# Side-chain changes in a minibinder against UPF0225 protein IDT60_19240

Target, UPF0225 protein IDT60_19240 from Micrococcales: MTKGPSAYSRKRPPRRRDAARTTAEGAPLPENPGTAGNCFCLSGEAYTDCCGRFHSGGADAATAEQLMRSRYSAFVLLDAGYLRKTWHPDTVPADLELDPAMEWRRLDILATHRGGPLDTEGTVEFKAHFRHDAERGVHHETSRFVRENRRWYYVDAVLPA

Starting 81-residue minibinder: MESEEYKRIKKKVIEMLSEYTGYVEEDIEEFFNENPELAEELREKYKDLPEKERAKKVLYDIARIFYRLYSPFGNGRILNN

This is the structural model for those sequences.
Amino acid sequence: MTKGPSAYSRKRPPRRRDAARTTAEGAPLPENPGTAGNCFCLSGEAYTDCCGRFHSGGADAATAEQLMRSRYSAFVLLDAGYLRKTWHPDTVPADLELDPAMEWRRLDILATHRGGPLDTEGTVEFKAHFRHDAERGVHHETSRFVRENRRWYYVDAVLPA
Amino acid sequence: MESEEYKRIKKKVIEMLSEYTGYVEEDIEEFFNENPELAEELREKYKDLPEKERAKKVLYDIARIFYRLYSPFGNGRILNN
Repeated sequence: MTKGPSAYSRKRPPRRRDAARTTAEGAPLPENPGTAGNCFCLSGEAYTDCCGRFHSGGADAATAEQLMRSRYSAFVLLDAGYLRKTWHPDTVPADLELDPAMEWRRLDILATHRGGPLDTEGTVEFKAHFRHDAERGVHHETSRFVRENRRWYYVDAVLPA
Repeated sequence: MESEEYKRIKKKVIEMLSEYTGYVEEDIEEFFNENPELAEELREKYKDLPEKERAKKVLYDIARIFYRLYSPFGNGRILNN
């Protein structure tokens, strides 16, 4: 590819299709879980015992799913540093701007393929539910991960054939 | 230059992108149409493949670029609507 992805664009941003309700309408995002709340990734653990371990640098994700959950929580927290650190060097964006008006509401892990503690590659299929400008949306992705130098990295989205 | 097979695959790719990204199919198609030099570069990249395989590789590469530009997880930006 002679140009990076940002060299190609539309004159106007694409429009979203329909806003569709898939969960209870208007449910607020969790507050910062600190010591009292569930992790943003909805694992059922407190943030500091779940994704916060990886954000603080106290541990590395041992599985692709753990990395996916930690990256979702980093999007919620606007932690661009964590996102860049866990992005594969071959695919990491040159500039990464996070939109604070994006209200992430729920993460549903739908499937995994490989990505376990003994694997060097894996995928995680998920839906991330959000609100933006009073519209609801769902981001559906199968993310590809690789482990290099004993660390998991996000590579890119796998699109169905 | 677009064969019927290429057009058929393009329509399927756009439908899939709309399902995964939530964007309107017409606007996704405009991205494909507004970036013809991207398609030319990718066709050259895959010049040694049979036409059907070449068409799929080209169209899926364009789809990945669209996805990275406009997916909220791609580059972390939300483009104005």

The target site includes an N-terminal stretch rich in arginine and proline (Pro5 to Arg17), a largely aromatic pocket (Met68, Tyr72, Phe75, Trp104, Phe126, Ala128 and His139), a strand running through His140 and Glu141, and the C-terminal tail. All structures and binding effects described here are computed, and none is measured. Each mutant is made from and compared with the baseline, the best design up to that point. Changes always name binder residues.

## Asp27Asn/Phe73Trp

Modelling Asp27Asn/Phe73Trp suggests poorer binding, and the starting design remains the baseline. Binder Asp27, in helix 2, forms salt bridges with target Arg10 and Arg15, while loop residue Phe73 occupies the aromatic pocket. The mutant cannot be placed reliably on the target. Asparagine lacks the charge and tryptophan may crowd the pocket, so either could be responsible.

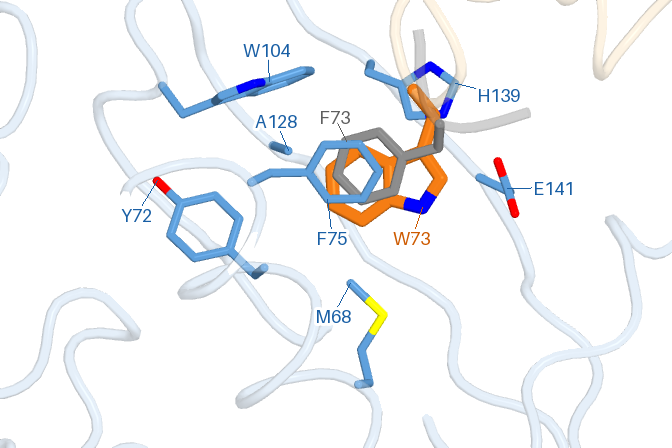
Phe73Trp near target Tyr72, Phe75 and Trp104, with the old side chain gray, the new one orange and target residues blue. The close-ups each come from a single predicted structure, whose polar contacts are dashed; the text goes by what most predictions agree on, which may be fewer bonds.

## Leu17Phe/Leu79Val

At first look, Leu17Phe/Leu79Val seems to hurt predicted binding, and it is not kept. Binder Leu17, in helix 1, only grazes target Leu159, and loop residue Leu79 has no consistent partner. The mutant's binding mode is uncertain, and these sparse contacts do not explain the loss.

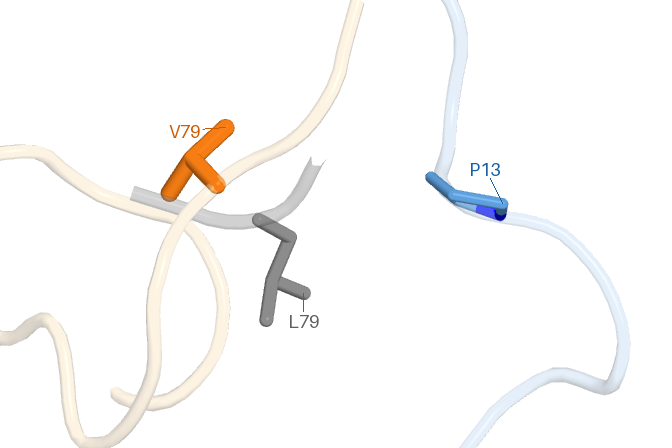
Leu79Val shown with target Pro13.

## Ser71Asn/Asn75Thr

The Ser71Asn/Asn75Thr mutant is predicted to associate about as readily as the baseline, which stays in place. In the binder's C-terminal loop, Asn71 keeps the serine's hydrogen bond to target His139 and adds one to Glu141. Thr75 merely brushes target Pro93, against which Asn75 rests, and binder Pro72 loses contact with target Trp104 and His139. The gains and losses may cancel.

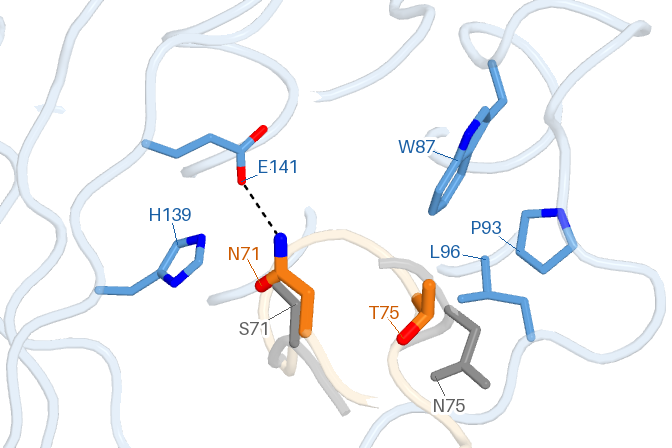
Ser71Asn/Asn75Thr with target Trp87, Pro93, Leu96, His139 and Glu141.

## Ser71Gly/Ile78Thr

Incorporating Ser71Gly/Ile78Thr is expected to reduce affinity, so the baseline stands. Glycine removes the binder hydroxyl available to target His139 and may loosen the loop. Threonine puts a polar group where Ile78 lightly meets target Arg16 and Met102. No dependable complex emerges to support either explanation.

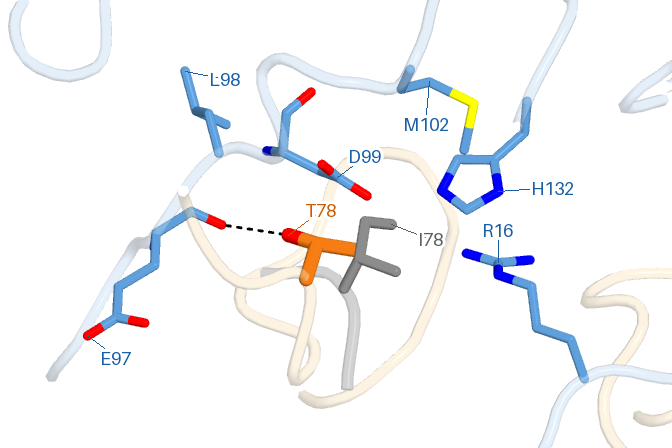
Ile78Thr with target Arg16, Asp99, Met102 and His132.

## Asp27Ser/Glu30Gln

Calculations on Asp27Ser/Glu30Gln suggest poorer binding, and the pair is dropped. In binder helix 2, both acids form salt bridges with target Arg10, and Asp27 also pairs with target Arg15. The mutant has no well-defined position on the target. Serine and glutamine can still form hydrogen bonds, so the result suggests that this basic stretch favors negative charge over polarity alone.

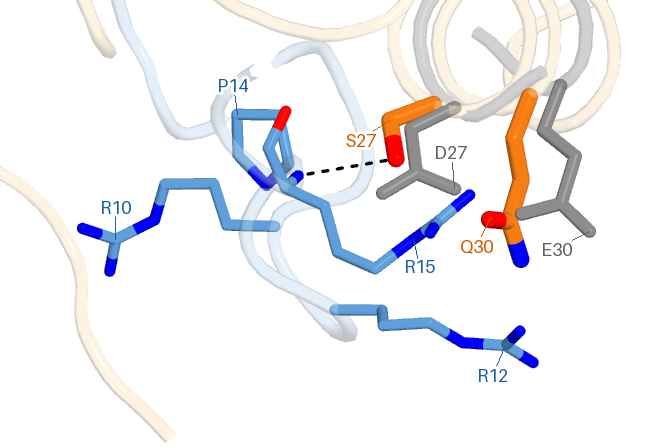
Asp27Ser/Glu30Gln with target Arg10, Arg12, Pro14 and Arg15.

## Phe73Val/Leu79Glu

Phe73Val/Leu79Glu appears to weaken modelled binding and is set aside. Binder Phe73 lies against target Tyr72, Phe75, Trp104 and Phe126, a spread of rings that valine is probably too short to reach. Glu79 adds charge at a loop position with no regular contact. An underfilled pocket is the likelier cause, although the complex is unresolved and the changes are not separated.

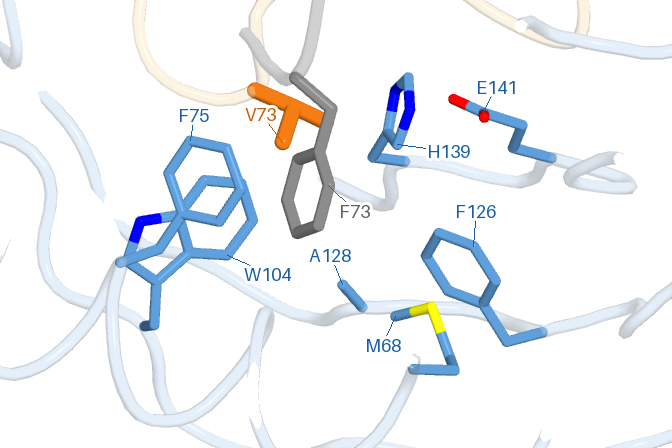
Phe73Val with target Met68, Phe75, Trp104 and Phe126.

## Tyr20Arg/Glu34Pro

The Tyr20Arg/Glu34Pro mutant is predicted to associate more readily and becomes the baseline. In binder helix 1, Arg20 preserves the tyrosine's main-chain hydrogen bond with target His140 and its packing against His140 and Pro160. It adds a hydrogen bond to target Thr142 and, in models of the new baseline, a salt bridge with Glu125. Arginine plausibly suits this surface because its long stem packs while its charged tip reaches polar partners.

Binder loop residue Pro34 gives up the glutamate's faint contacts with target Ser9, Arg10 and Lys11, and binder Tyr23 and Phe31 lose some packing. Proline may stiffen the loop, so the gain cannot be assigned to arginine alone.

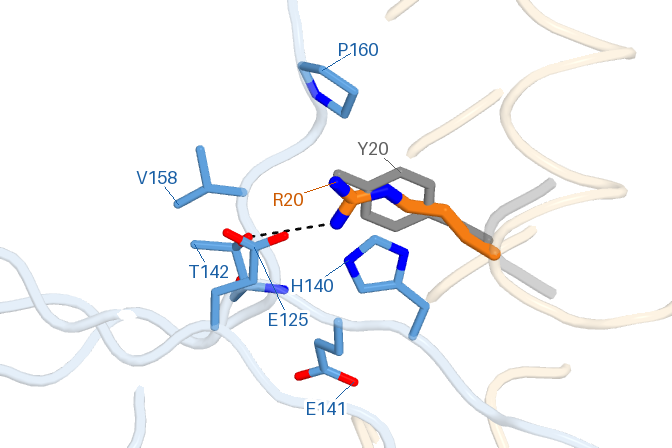
Tyr20Arg with target Glu125, His140, Thr142 and Pro160.

## Tyr67Met/Tyr70Trp

Incorporating Tyr67Met/Tyr70Trp is expected to boost affinity, and both helix 4 changes are carried forward. Binder Met67 loses the tyrosine's hydrogen bonds to target His139 and the His140 backbone but still lies against Glu141 and Ala157. Binder Trp70 loses a hydrogen bond to the target Arg10 backbone while extending its packing from Arg10 and Pro14 to Arg12 and Pro13.

Elsewhere, binder Ala63 meets target Leu159, and binder Arg64 approaches target Arg144, a possible repulsion. A better nonpolar fit may outweigh the polar costs, but each change's share is unknown.

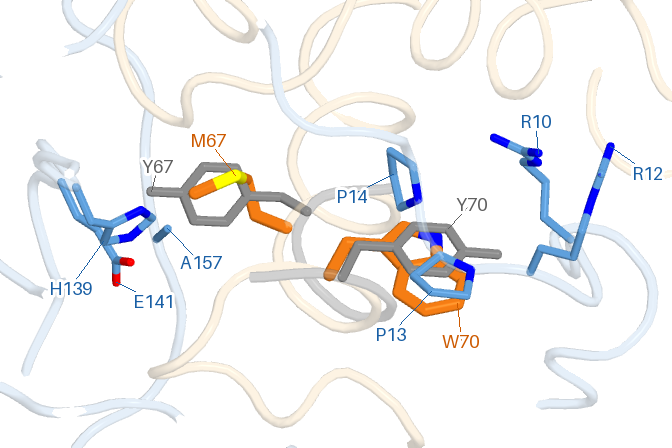
Tyr67Met/Tyr70Trp with target Arg10, Pro13, Pro14, Glu141 and Ala157.

## Tyr23Phe/Asn75Leu

Modelling Tyr23Phe/Asn75Leu suggests much poorer binding, and neither loop change is kept. Binder Phe23 still contacts target Pro14 and Arg16 but loses a main-chain hydrogen bond to Arg17, while binder Leu75 settles against target Trp87. Binder Arg20 also loses its links to target Glu125 and Thr142 and its packing with His140. These indirect losses suggest a shift extending beyond the altered side chains.

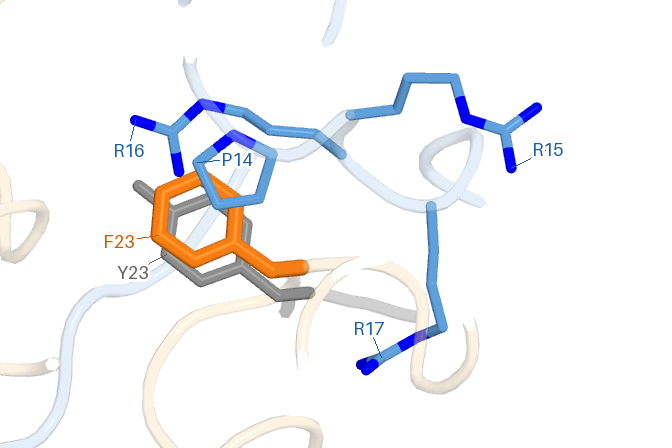
Tyr23Phe with target Pro14, Arg15, Arg16 and Arg17.

## Asp27Gly/Phe31Pro

On first assessment, Asp27Gly/Phe31Pro seems to hurt predicted binding severely, leaving the baseline unchanged. Glycine removes the binder's salt bridges to target Arg10 and Arg15, whereas the replaced Phe31 only skims target Tyr8. No convincing bound arrangement is found. Both new residues are poor helix formers, so damage to helix 2 may compound the loss of charge.

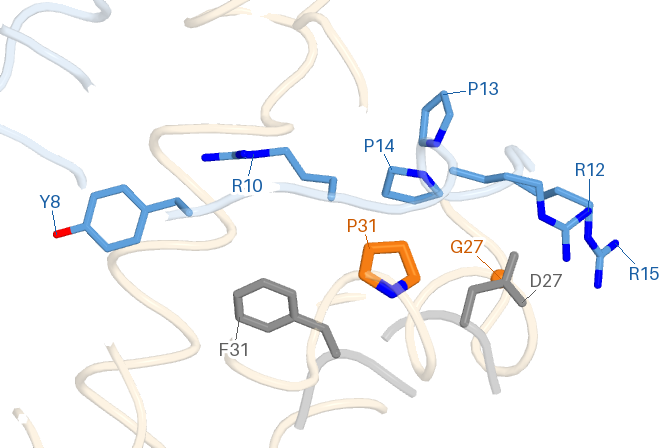
Asp27Gly/Phe31Pro with target Tyr8, Arg10, Pro14 and Arg15.

## Leu17Lys/Pro72His

The Leu17Lys/Pro72His mutant is predicted to associate far less readily than the baseline and is discarded. Binder Pro72 rests against target Trp104 and His139, while binder Leu17 has only marginal contact with target Leu159. The mutant's placement is uncertain. Histidine may disturb the turn that presents binder Phe73, and lysine may unsettle the packing of helix 1.

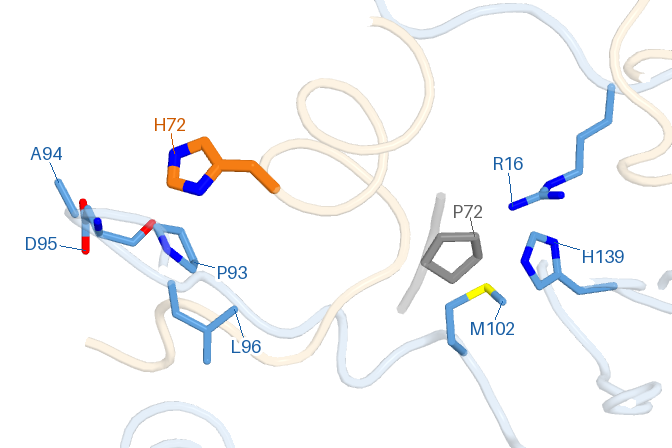
Pro72His, laid onto the earlier design's pose, with target Pro93, Leu96, Met102 and His139.

## Tyr23Val/Arg68Tyr

Introducing Tyr23Val/Arg68Tyr is expected to reduce affinity sharply, so the baseline holds. Binder Tyr23 lies along target Pro14 and Arg16, and binder Arg68, in helix 4, meets target Thr91. Valine offers less packing surface, and tyrosine replaces a flexible cation with a rigid ring. Either may fit poorly, though no trustworthy structure shows how.

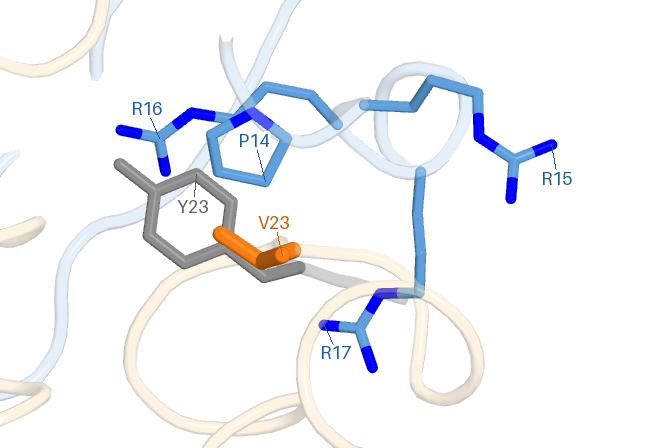
Tyr23Val with target Pro14, Arg15, Arg16 and Arg17.

## Asn35Trp/Asn75Ile

Calculations on Asn35Trp/Asn75Ile point to much poorer binding, and the mutant is not retained. Binder Trp35 reaches target Gly4, Pro5 and Tyr8 from a loop position with no stable baseline contact. Binder Ile75, like the asparagine, only brushes target Leu96 and Glu97. Meanwhile, binder Arg64 loses its salt bridge with target Asp156, and binder Ala63 leaves target Leu159. New packing in one place may come at the cost of fit elsewhere.

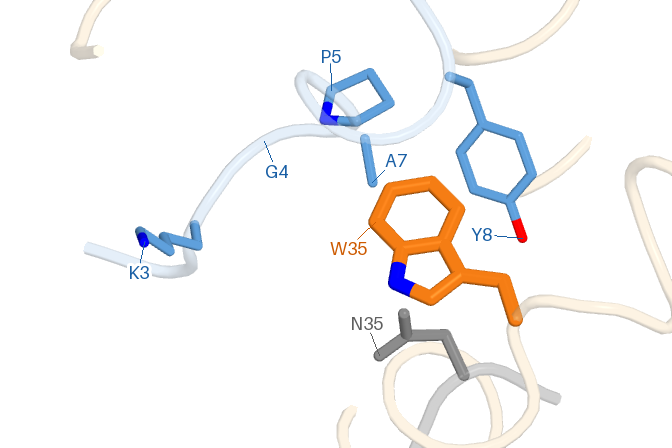
Asn35Trp with target Gly4, Pro5 and Tyr8.

## Leu69Ser/Asn80Glu

Leu69Ser/Asn80Glu appears to weaken computed binding greatly and is dropped. Neither binder position has a lasting target contact in the baseline. Ser69 gains none, while Glu80, near the chain end, approaches target Asp95 and may repel it. Serine may also destabilize helix 4. Binder Arg20 loses its bonds to target Glu125 and Thr142, which the local contacts do not explain.

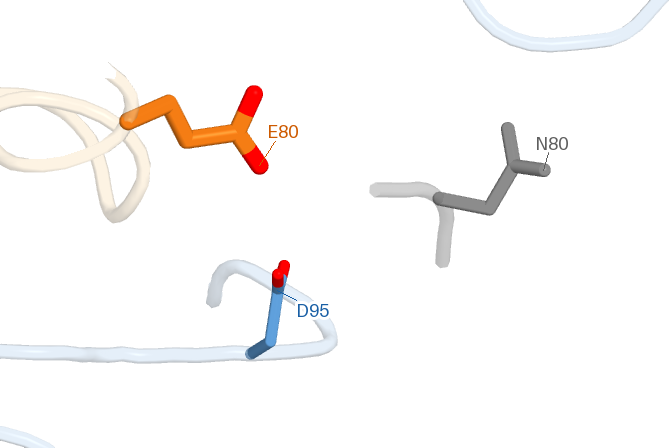
Asn80Glu with target Asp95, the old binder laid onto the new pose.

## Trp70Tyr/Pro72Phe

The Trp70Tyr/Pro72Phe mutant is predicted to associate far less readily, and the baseline is kept. Binder Trp70 covers target Arg10, Arg12, Pro13 and Pro14, and binder Pro72 meets target Trp104 and His139. The new contacts cannot be assigned. Because earlier baselines accommodate Tyr70, suspicion falls on exchanging a compact proline for a bulky ring at the pocket's edge.

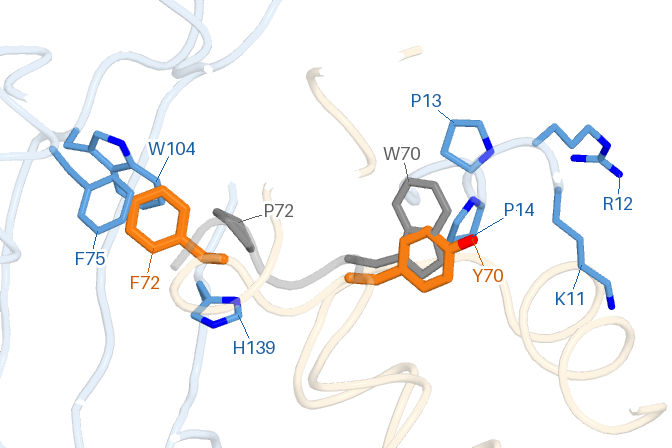
Trp70Tyr/Pro72Phe with target Pro13, Pro14, Trp104 and His139.

## Leu38Glu/Phe66Glu

Incorporating Leu38Glu/Phe66Glu is expected to lower affinity greatly, and neither change is adopted. Binder Leu38, in helix 3, contacts target Tyr8, and binder Phe66, in helix 4, contacts target Pro14. The mutant yields no reliable complex. Carboxylates are costly to shield from water and are probably poor partners for these rings.

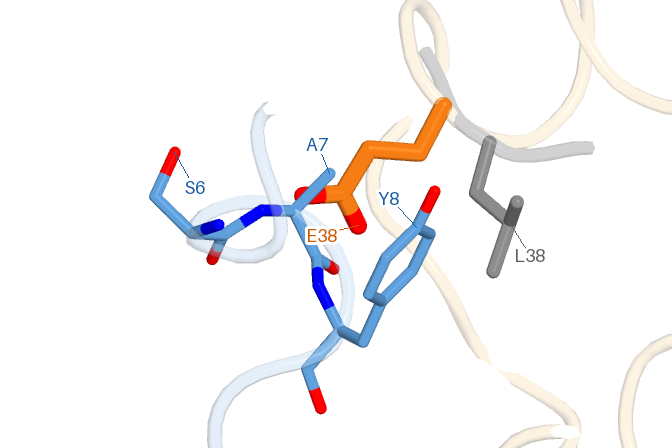
Leu38Glu, laid onto the earlier design's pose, with target Ser6, Ala7 and Tyr8.

## Trp70Tyr/Leu79Phe

Modelling Trp70Tyr/Leu79Phe suggests better binding, and this mutant becomes the baseline. Binder Tyr70 covers less of the target than tryptophan does, but it keeps target Pro13 and Pro14 and recovers the hydrogen bond to the Arg10 backbone. Binder Phe79 lies against target Pro13, whereas leucine only grazes target Asp95. Binder Asp27 and Phe31 also regain contacts with target Arg10.

Aromatic rings often pack well against proline, which may explain part of the pair's benefit. The result also supports Pro72Phe as the likelier liability in Trp70Tyr/Pro72Phe.

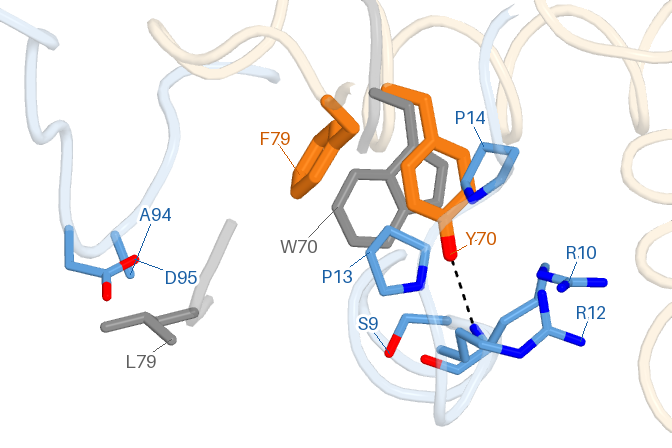
Trp70Tyr/Leu79Phe with target Arg10, Pro13, Pro14 and Asp95.

## Phe66Trp/Asn75Trp

At first look, Phe66Trp/Asn75Trp seems to hurt predicted binding severely, and it is not kept. Binder Trp66 retains the contact with target Pro14. Binder Trp75 leaves the asparagine's peripheral position near target Trp87 and enters the pocket that binder Phe73 fills in the baseline. Binder Ile78 and Asn80 gain hydrogen bonds with target Glu97, but packing against target Arg10, Val158 and Leu159 is lost elsewhere. Competition for the pocket may rearrange the loop unfavorably.

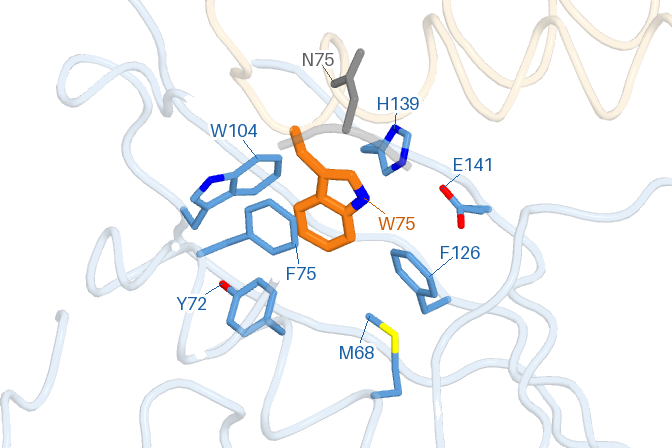
Asn75Trp with target Tyr72, Phe75, Trp104 and Phe126, the old binder laid onto the new pose.

## Tyr20Arg/Glu34Pro/Tyr67Met/Leu79Phe

The best design overall carries these four changes, with position 70 back at tyrosine. It is predicted to bind far better than the starting design, and its interface is modelled with confidence.

Final sequence: MESEEYKRIKKKVIEMLSERTGYVEEDIEEFFNPNPELAEELREKYKDLPEKERAKKVLYDIARIFMRLYSPFGNGRIFNN

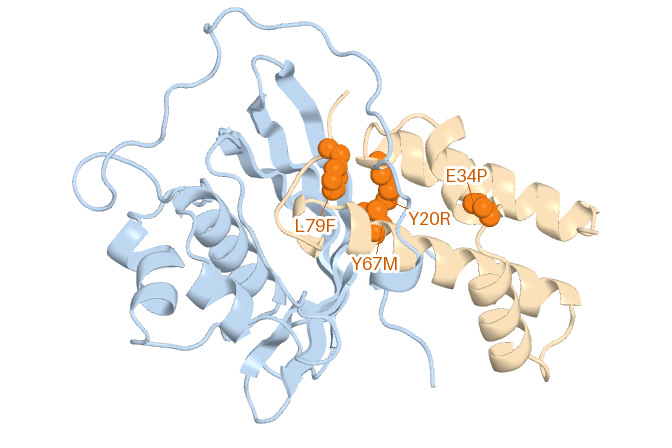
The whole final complex, with the target pale blue, the binder pale orange and the Tyr20Arg/Glu34Pro/Tyr67Met/Leu79Phe side chains as orange spheres.

## What the predictions favor at this target

Every mutant combines two changes, so preferences at single positions are inferences. Along the target's N-terminal stretch, the predictions favor acids at binder positions 27 and 30, facing target Arg15 and Arg10. They also favor aromatic rings at binder positions 23, 66, 70 and 79 around target Pro13 and Pro14, and nonpolar Leu38 against target Tyr8. Main-chain hydrogen bonds from binder Gly22 and Val24 help align this segment.

At the pocket, the favored binder loop has a small hydrogen-bonding residue at 71, proline at 72 and phenylalanine at 73. Along the target strands, binder Arg20 combines packing with polar bonds to target Glu125 and Thr142, while flexible Met67 fits against target Glu141 and Ala157. Binder Met16, Tyr60 and Ala63 supply nonpolar surface for target Leu159.

The predictions disfavor mutants that neutralize the helix 2 acids, put glycine and proline within that helix, resize Phe73, replace Pro72, or bring acids against nonpolar patches or target Asp95. Binder position 75 appears best kept small and polar: the threonine mutant is about neutral, whereas those carrying leucine, isoleucine or tryptophan all fare far worse, even where they add contacts.